# Tuning a minibinder against an RNase H domain

The target is an RNase H type-1 domain-containing protein from Bacteria division WOR-3, and the sequence used may cover just one domain of it.

Target sequence: MPGIRIEIDGSSRFNPGPAGIGVRIVEKDGSVIKEISRFVGIRTNNQAEYEALLCGLRQALNFAARPIIIQTDSELIYRQVKGSYKVRNEELKRLHTQTRKLLAMLPHADLRLVPRKLNQGADKLARNASARKRTGK

The binder is a 68-residue miniprotein.

Starting sequence: SPPDDALEILREEIEEAARRGDEEEIRWLFNAAVNVAARARPTPRRRRLFEEVGRAFREGLEEVRAAQ

Co-folded model of the target and the binder:
């Protein structure tokens, strides 16, 4: 079965401040399956990164039988999810717990840390969303 | 249990998508819940959780379409 790549990024202006998330779901051949650019309210950078990851994982449940690479450029998110950093912040603990629950349903998913330059598509989606400040959300 | 946890998360996210008016996302998330339920062993609790997801789906679509 061909693999899927899910790129995620969160962006908060002023940290904390207006925040957006970006998610790109891409076939192995580079074809874009789906993109999400969503305002998520007032968040810190780390909260926005977790929100982006959770969004990507919820999307991934439609591909649970396929190999999935989920990529982030956040070292903190990567190390907390991989278990090498303890999560002490209460707000991040809740997000981390939800992350673990969703990963348990995705046996073929792997979270990877990538340089920011390889995550620019998701970054643009997140930054654009943080600028929109949607009121109806 | 992971399937039960996933169904609870998906129900909440369908409700949030409905509040945003995002019909496409409501449908995507419901399909994810169908996949979770189909891959998991059925239990009475899991059946009730999936029924709750179904209710959120139908009510969410009504909410979005009523606002159009």
């Amino acid at each position: 079965m061909p693999g899927i790549r899910i790129e995620i990024d969160g962006s908060s202006r002023f940290n904390p401040g207006p925040a957006g998330i970006g998610v790109r779901i891409v076939e192995k051949d580079g074809s874009v399956i789906k993109e999400i650019s969503r305002f998520v309210g007032i968040r810190t950078n780390n909260q926005a990164e977790y929100e982006a990851l959770l969004c990507g994982l919820r999307q991934a449940l439609n591909f649970a039988a396929r190999p999935i690479i989920i990529q982030t450029d956040s070292e903190l998110i990567y190390r907390q999810v991989k278990g090498s950093y303890k999560v002490r912040n209460e707000e991040l603990k809740r997000l981390h717990t939800q992350t673990r629950k969703l990963l348990a349903m995705l046996p073929h998913a792997d979270l990877r840390l990538v340089p920011r330059k390889l995550n620019q598509g998701a970054d643009k989606l997140a930054r654009n969303a943080s600028a929109r400040k949607r009121t109806g959300k | 249990s992971p399937p039960d946890d996933a169904l609870e998360i998906l129900r909440e996210e369908i409700e949030e998508a409905a509040r945003r008016g995002d019909e496409e996302e409501i449908r995507w998330l419901f399909n994810a819940a169908v996949n979770v339920a189909a891959r998991a062993r059925p239990t009475p609790r899991r059946r009730r959780l999936f029924e709750e997801v179904g209710r959120a789906f139908r009510e969410g679509l009504e909410e979005v379409r009523a606002a159009q």

The target's site combines helical residues (R58, Q59, L61, N62, F63, Q98, K101, L102, A104, M105), strand residues (I33, K34, I36, R38) and A64 in a loop. Positive and polar side chains thus flank a hydrophobic patch, and the binder meets this surface with its first two helices.

All structures and effects described here are model predictions, untested by experiment. Mutations are always in the binder, and each variant is compared with the parent sequence, meaning the best design so far.

## E13D

The E13D variant is predicted to bind worse than the parent sequence. E13, in the binder's first helix, packs against target R58 and forms a salt bridge with it. Aspartate keeps both interactions, but binder I9 loses its contact with R58. The shorter side chain may hold the arginine in a less useful position.

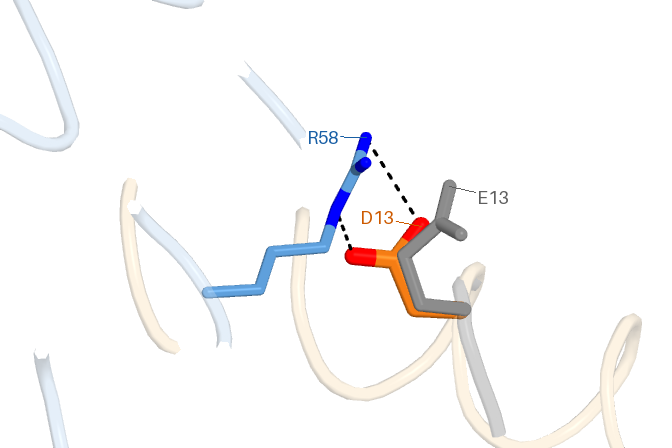
E13D beside target R58, with the old side chain in gray, the new one in orange and target residues in blue. These views use one predicted model apiece and draw its polar contacts as dashes; the text follows the consensus of the predictions, so the two can differ.

## R20D+N35Y

With R20D+N35Y, the binder is expected to fall far short of the parent sequence. Binder R20 lies against target R38 despite their like charges, while N35, in the second helix, hydrogen bonds to target N62. An acid near R38 sounds attractive, but the variant has no reliable modelled placement, and neither mutation can be blamed individually.

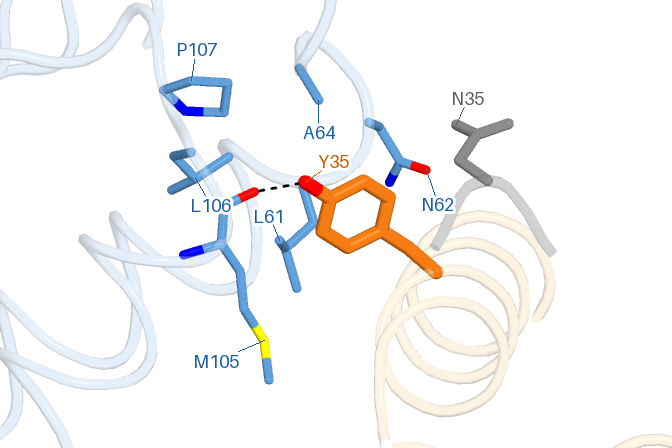
N35Y with target L61, N62, A64 and M105.

## A6S+E13D

Carrying A6S+E13D, the binder greatly underperforms the parent sequence in predicted binding. Binder A6 only grazes target M105, and serine just brushes K101, L102 and M105. D13 still pairs with target R58. The drop exceeds that of E13D alone, so a hydroxyl beside the hydrophobic patch may add a cost, though A6S is not tried by itself.

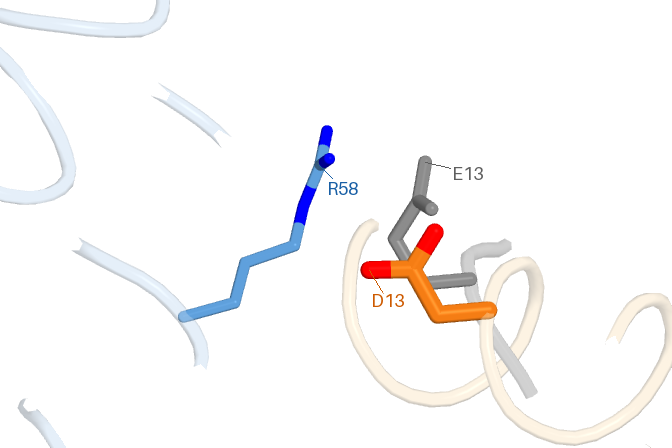
E13D next to target R58.

## L10A

The L10A variant is a much weaker predicted binder than the parent sequence. L10, in the first helix, rests on target L61, and with alanine the model finds no convincing arrangement of the complex. Removing most of the side chain probably leaves a gap in the hydrophobic contact.

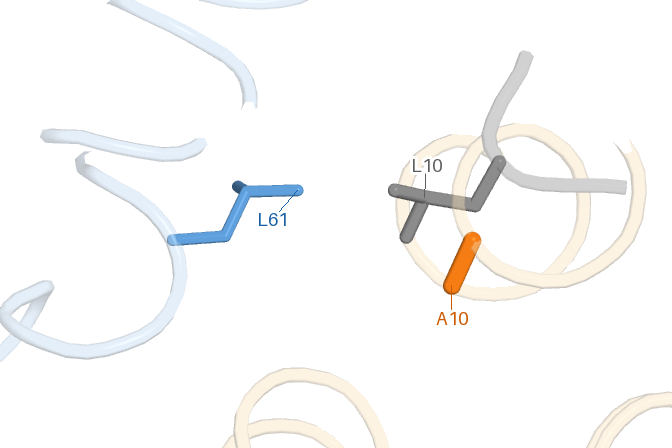
L10A with target L61.

## R39M

The R39M mutant looks like an improvement in predicted binding. R39, in the second helix, makes only glancing contact with target A64 and A65, whereas methionine packs against A64. A flexible, uncharged side chain plausibly suits this small nonpolar surface better than arginine does. R39M joins the parent sequence.

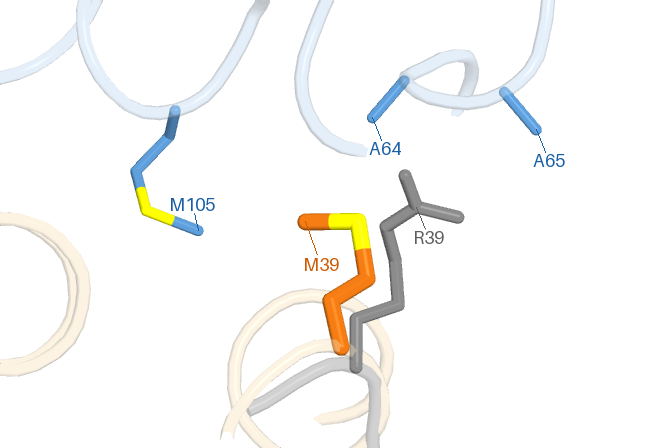
R39M with target A64, A65 and M105.

## E25D

Set against the parent sequence, E25D is predicted to bind worse. E25, in the second helix, forms salt bridges with target K34 and R38 and a hydrogen bond with Q59. Aspartate retains all three, and binder W28 even gains a hydrogen bond to the backbone of target Q59. The contacts do not explain the loss, and the parent keeps glutamate.

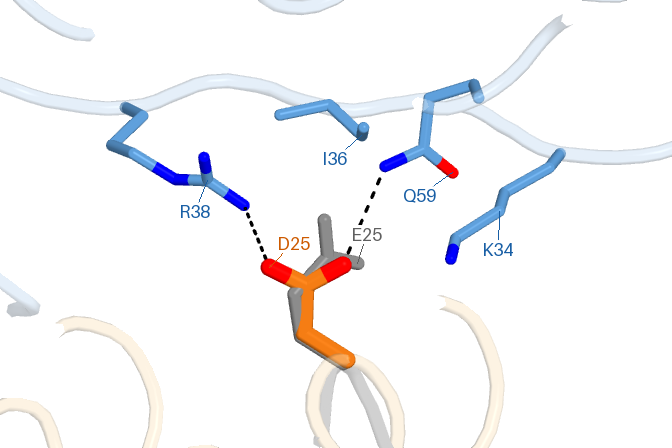
E25D among target K34, I36, R38 and Q59.

## P3A+A37K

With P3A+A37K, the binder is expected to outperform the parent sequence. Alanine at binder position 3 packs on target M105 as proline does, and position 37 has no stable target contact before or after. Elsewhere, binder M39 gains contact with target M105, and binder R20 with target G136. The binder may settle a little differently, but the gain cannot be assigned to either mutation. Both are carried forward alongside R39M.

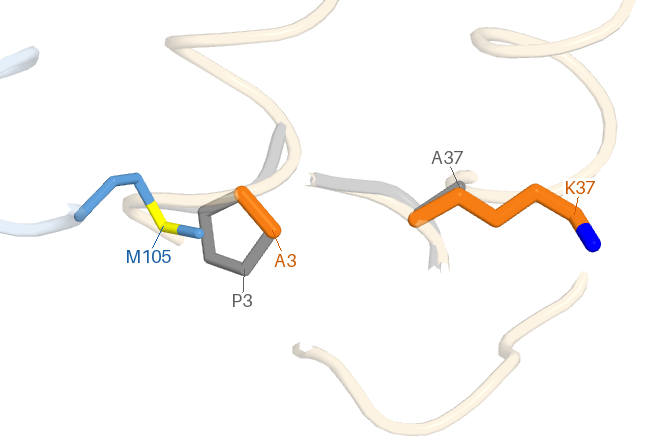
P3A+A37K, with target M105.

## A32Q

Carrying A32Q, the binder falls well below the parent sequence in predicted binding. A32, in the second helix, packs against target L61, and its backbone hydrogen bonds to target N62. The glutamine variant cannot be placed with confidence. The helix seems to approach so closely here that a longer side chain has no room.

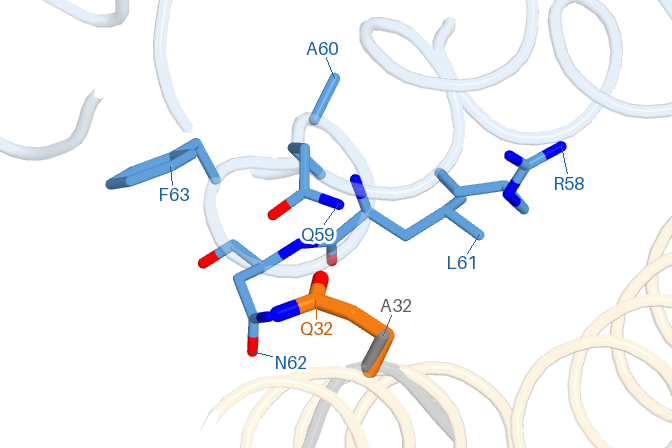
A32Q laid onto the earlier design's pose, with target R58, L61 and N62.

## E13D on the R39M+P3A+A37K background

This E13D variant is a far weaker predicted binder than the updated parent sequence. As before, aspartate keeps the salt bridge and packing with target R58, while binder I9 loses touch with that arginine. The repetition suggests that glutamate's extra methylene matters as well as its charge.

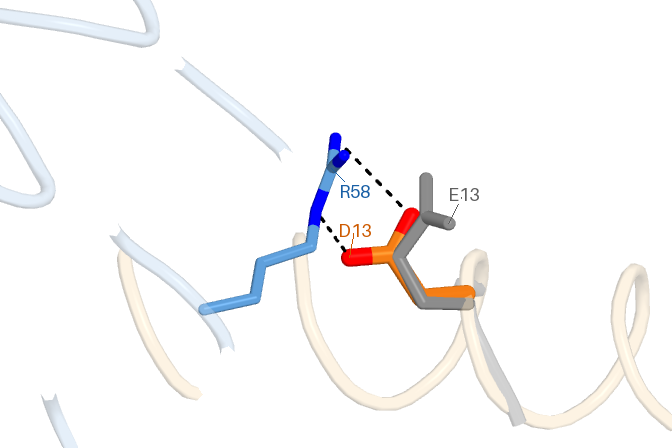
E13D and target R58.

## E13L

The E13L mutant looks like a large step backward in predicted binding. Leucine could in principle lie along the aliphatic stem of target R58, but it cannot replace the salt bridge, and no dependable complex emerges. Taken with E13D, this suggests that position 13 needs both negative charge and reach.

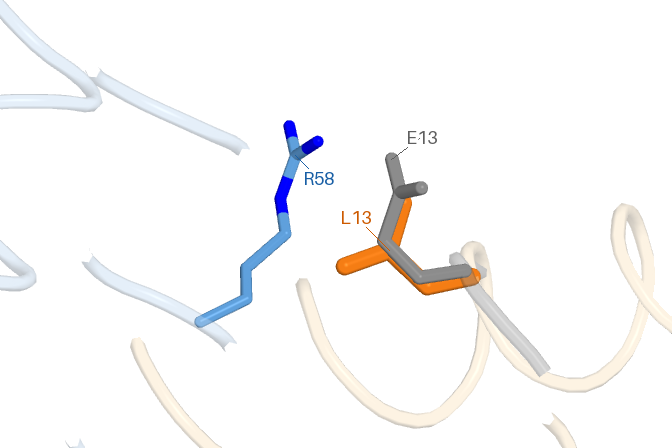
E13L beside target R58.

## D5Q

Compared with the parent sequence, D5Q is predicted to bind far worse. D5, near the start of the first helix, packs against target K101, and so does glutamine, so the contacts leave the drop unexplained. Losing a negative charge near the lysine could contribute, as could losing aspartate's tendency to stabilize the beginning of a helix.

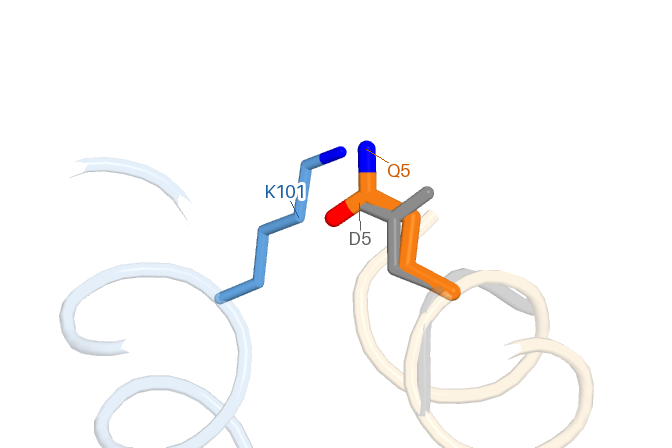
D5Q beside target K101.

## A32F

With A32F, the binder is expected to do much worse than the parent sequence. Phenylalanine might seem a natural partner for target L61, which the alanine touches, yet the model cannot settle on a binding mode. A polar and a hydrophobic replacement have now both fared badly here, pointing to size as the likely problem.

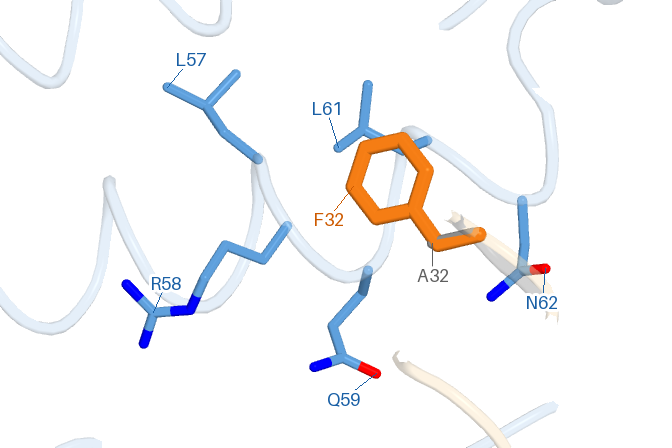
A32F laid onto the earlier design's pose, with target R58, L61 and N62.

## I9R+W28R

Carrying I9R+W28R, the binder trails the parent sequence by a wide margin in predicted binding. Binder I9 packs against target R58, K101 and L102, while binder W28 spreads across target K34, Q59, N62 and F63. The variant has no trustworthy pose. Both mutations trade hydrophobic packing for positive charge near positive target residues, so either or both could be responsible.

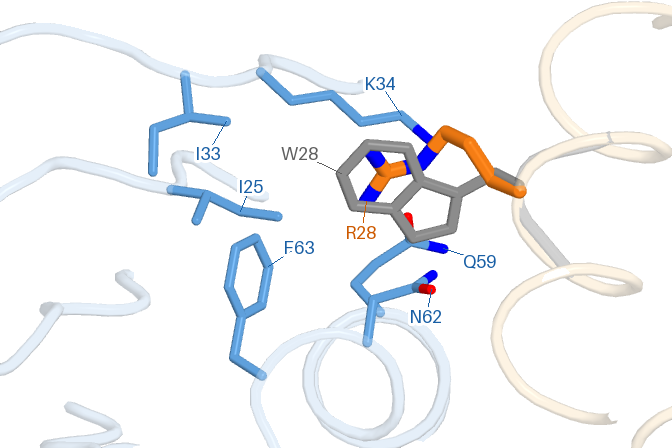
W28R laid onto the earlier design's pose, with target K34, Q59, N62 and F63.

## L10F

The L10F variant is predicted to be a much weaker binder than the parent sequence. Phenylalanine keeps the hydrophobic character of the leucine facing target L61, but the complex is no longer modelled with confidence. With alanine also faring poorly, this position appears to need leucine's size and shape.

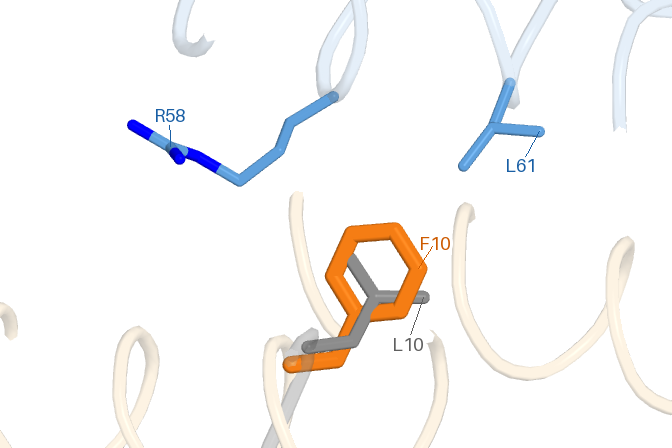
L10F with target R58 and L61.

## L29M

The L29M mutant looks like a gain in predicted binding. L29, in the second helix, scarcely reaches target R58, whereas methionine packs against both R58 and Q59. Binder E13 also gains a salt bridge with target R38, although binder W28 gives up its packing on Q59. The longer, unbranched side chain probably fits along these polar residues more easily. L29M joins the parent sequence.

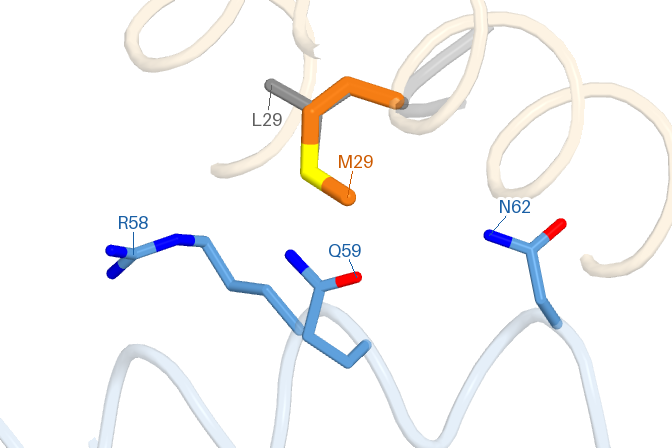
L29M with target R58, Q59 and N62.

## W28H

Measured against the parent sequence by prediction, W28H binds far worse. The binder's tryptophan packs on target K34, N62 and F63. Histidine keeps the K34 contact and the backbone hydrogen bond to N62, and adds hydrogen bonds to K34 and Q59, but loses the packing on N62 and F63. Binder N35 gains a hydrogen bond to target N62, while binder M29 loses contact with target Q59. The new hydrogen bonds apparently cannot compensate for the smaller ring.

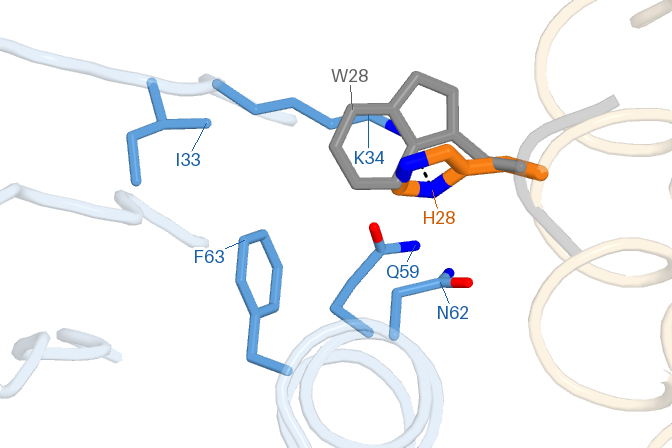
W28H with target I33, K34, Q59, N62 and F63.

## The final design and what the target wants

The best design carries P3A+L29M+A37K+R39M. It is predicted to bind far better than the starting sequence, and its interface is modelled with confidence.

Final sequence: SPADDALEILREEIEEAARRGDEEEIRWMFNAAVNVKAMARPTPRRRRLFEEVGRAFREGLEEVRAAQ

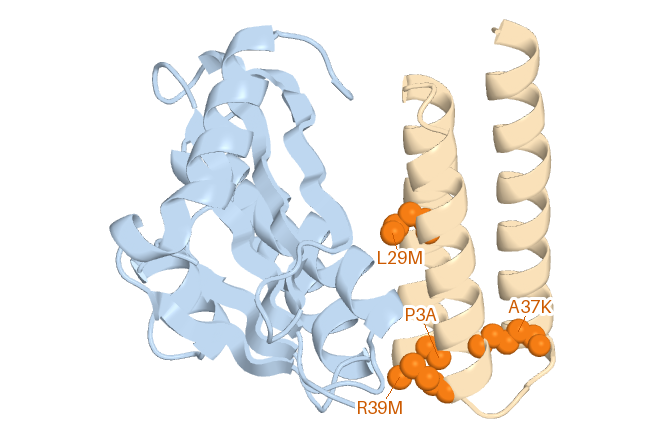
The whole final complex, with the target in pale blue, the binder in pale orange and the side chains that differ from the start as orange spheres.

The predictions favor a closely fitted hydrophobic center. Around target L61, the binder does best with leucine at position 10 and a small alanine at 32, with V36 also packing there. Binder I9 lies against target R58, K101 and L102, and the broad ring of binder W28 covers target K34, N62 and F63. Flexible methionines are favored where the original side chains hardly reach: binder position 29, against target R58 and Q59, and position 39, against target A64 and M105.

For the target's positive residues, the predictions favor acids of the right length: binder E13 for R58 and R38, binder E25 for K34 and R38, and binder D5 beside K101. P3A and A37K are supported only as a pair.

The predictions argue against shortening either glutamate, removing the charge at 5 or 13, enlarging 32, resizing 10 or shrinking the ring at 28. The paired arginines at 9 and 28 are disfavored too. Keeping a salt bridge or adding a hydrogen bond is not enough here, because the modelled outcome also seems to depend on how well the side chain fits.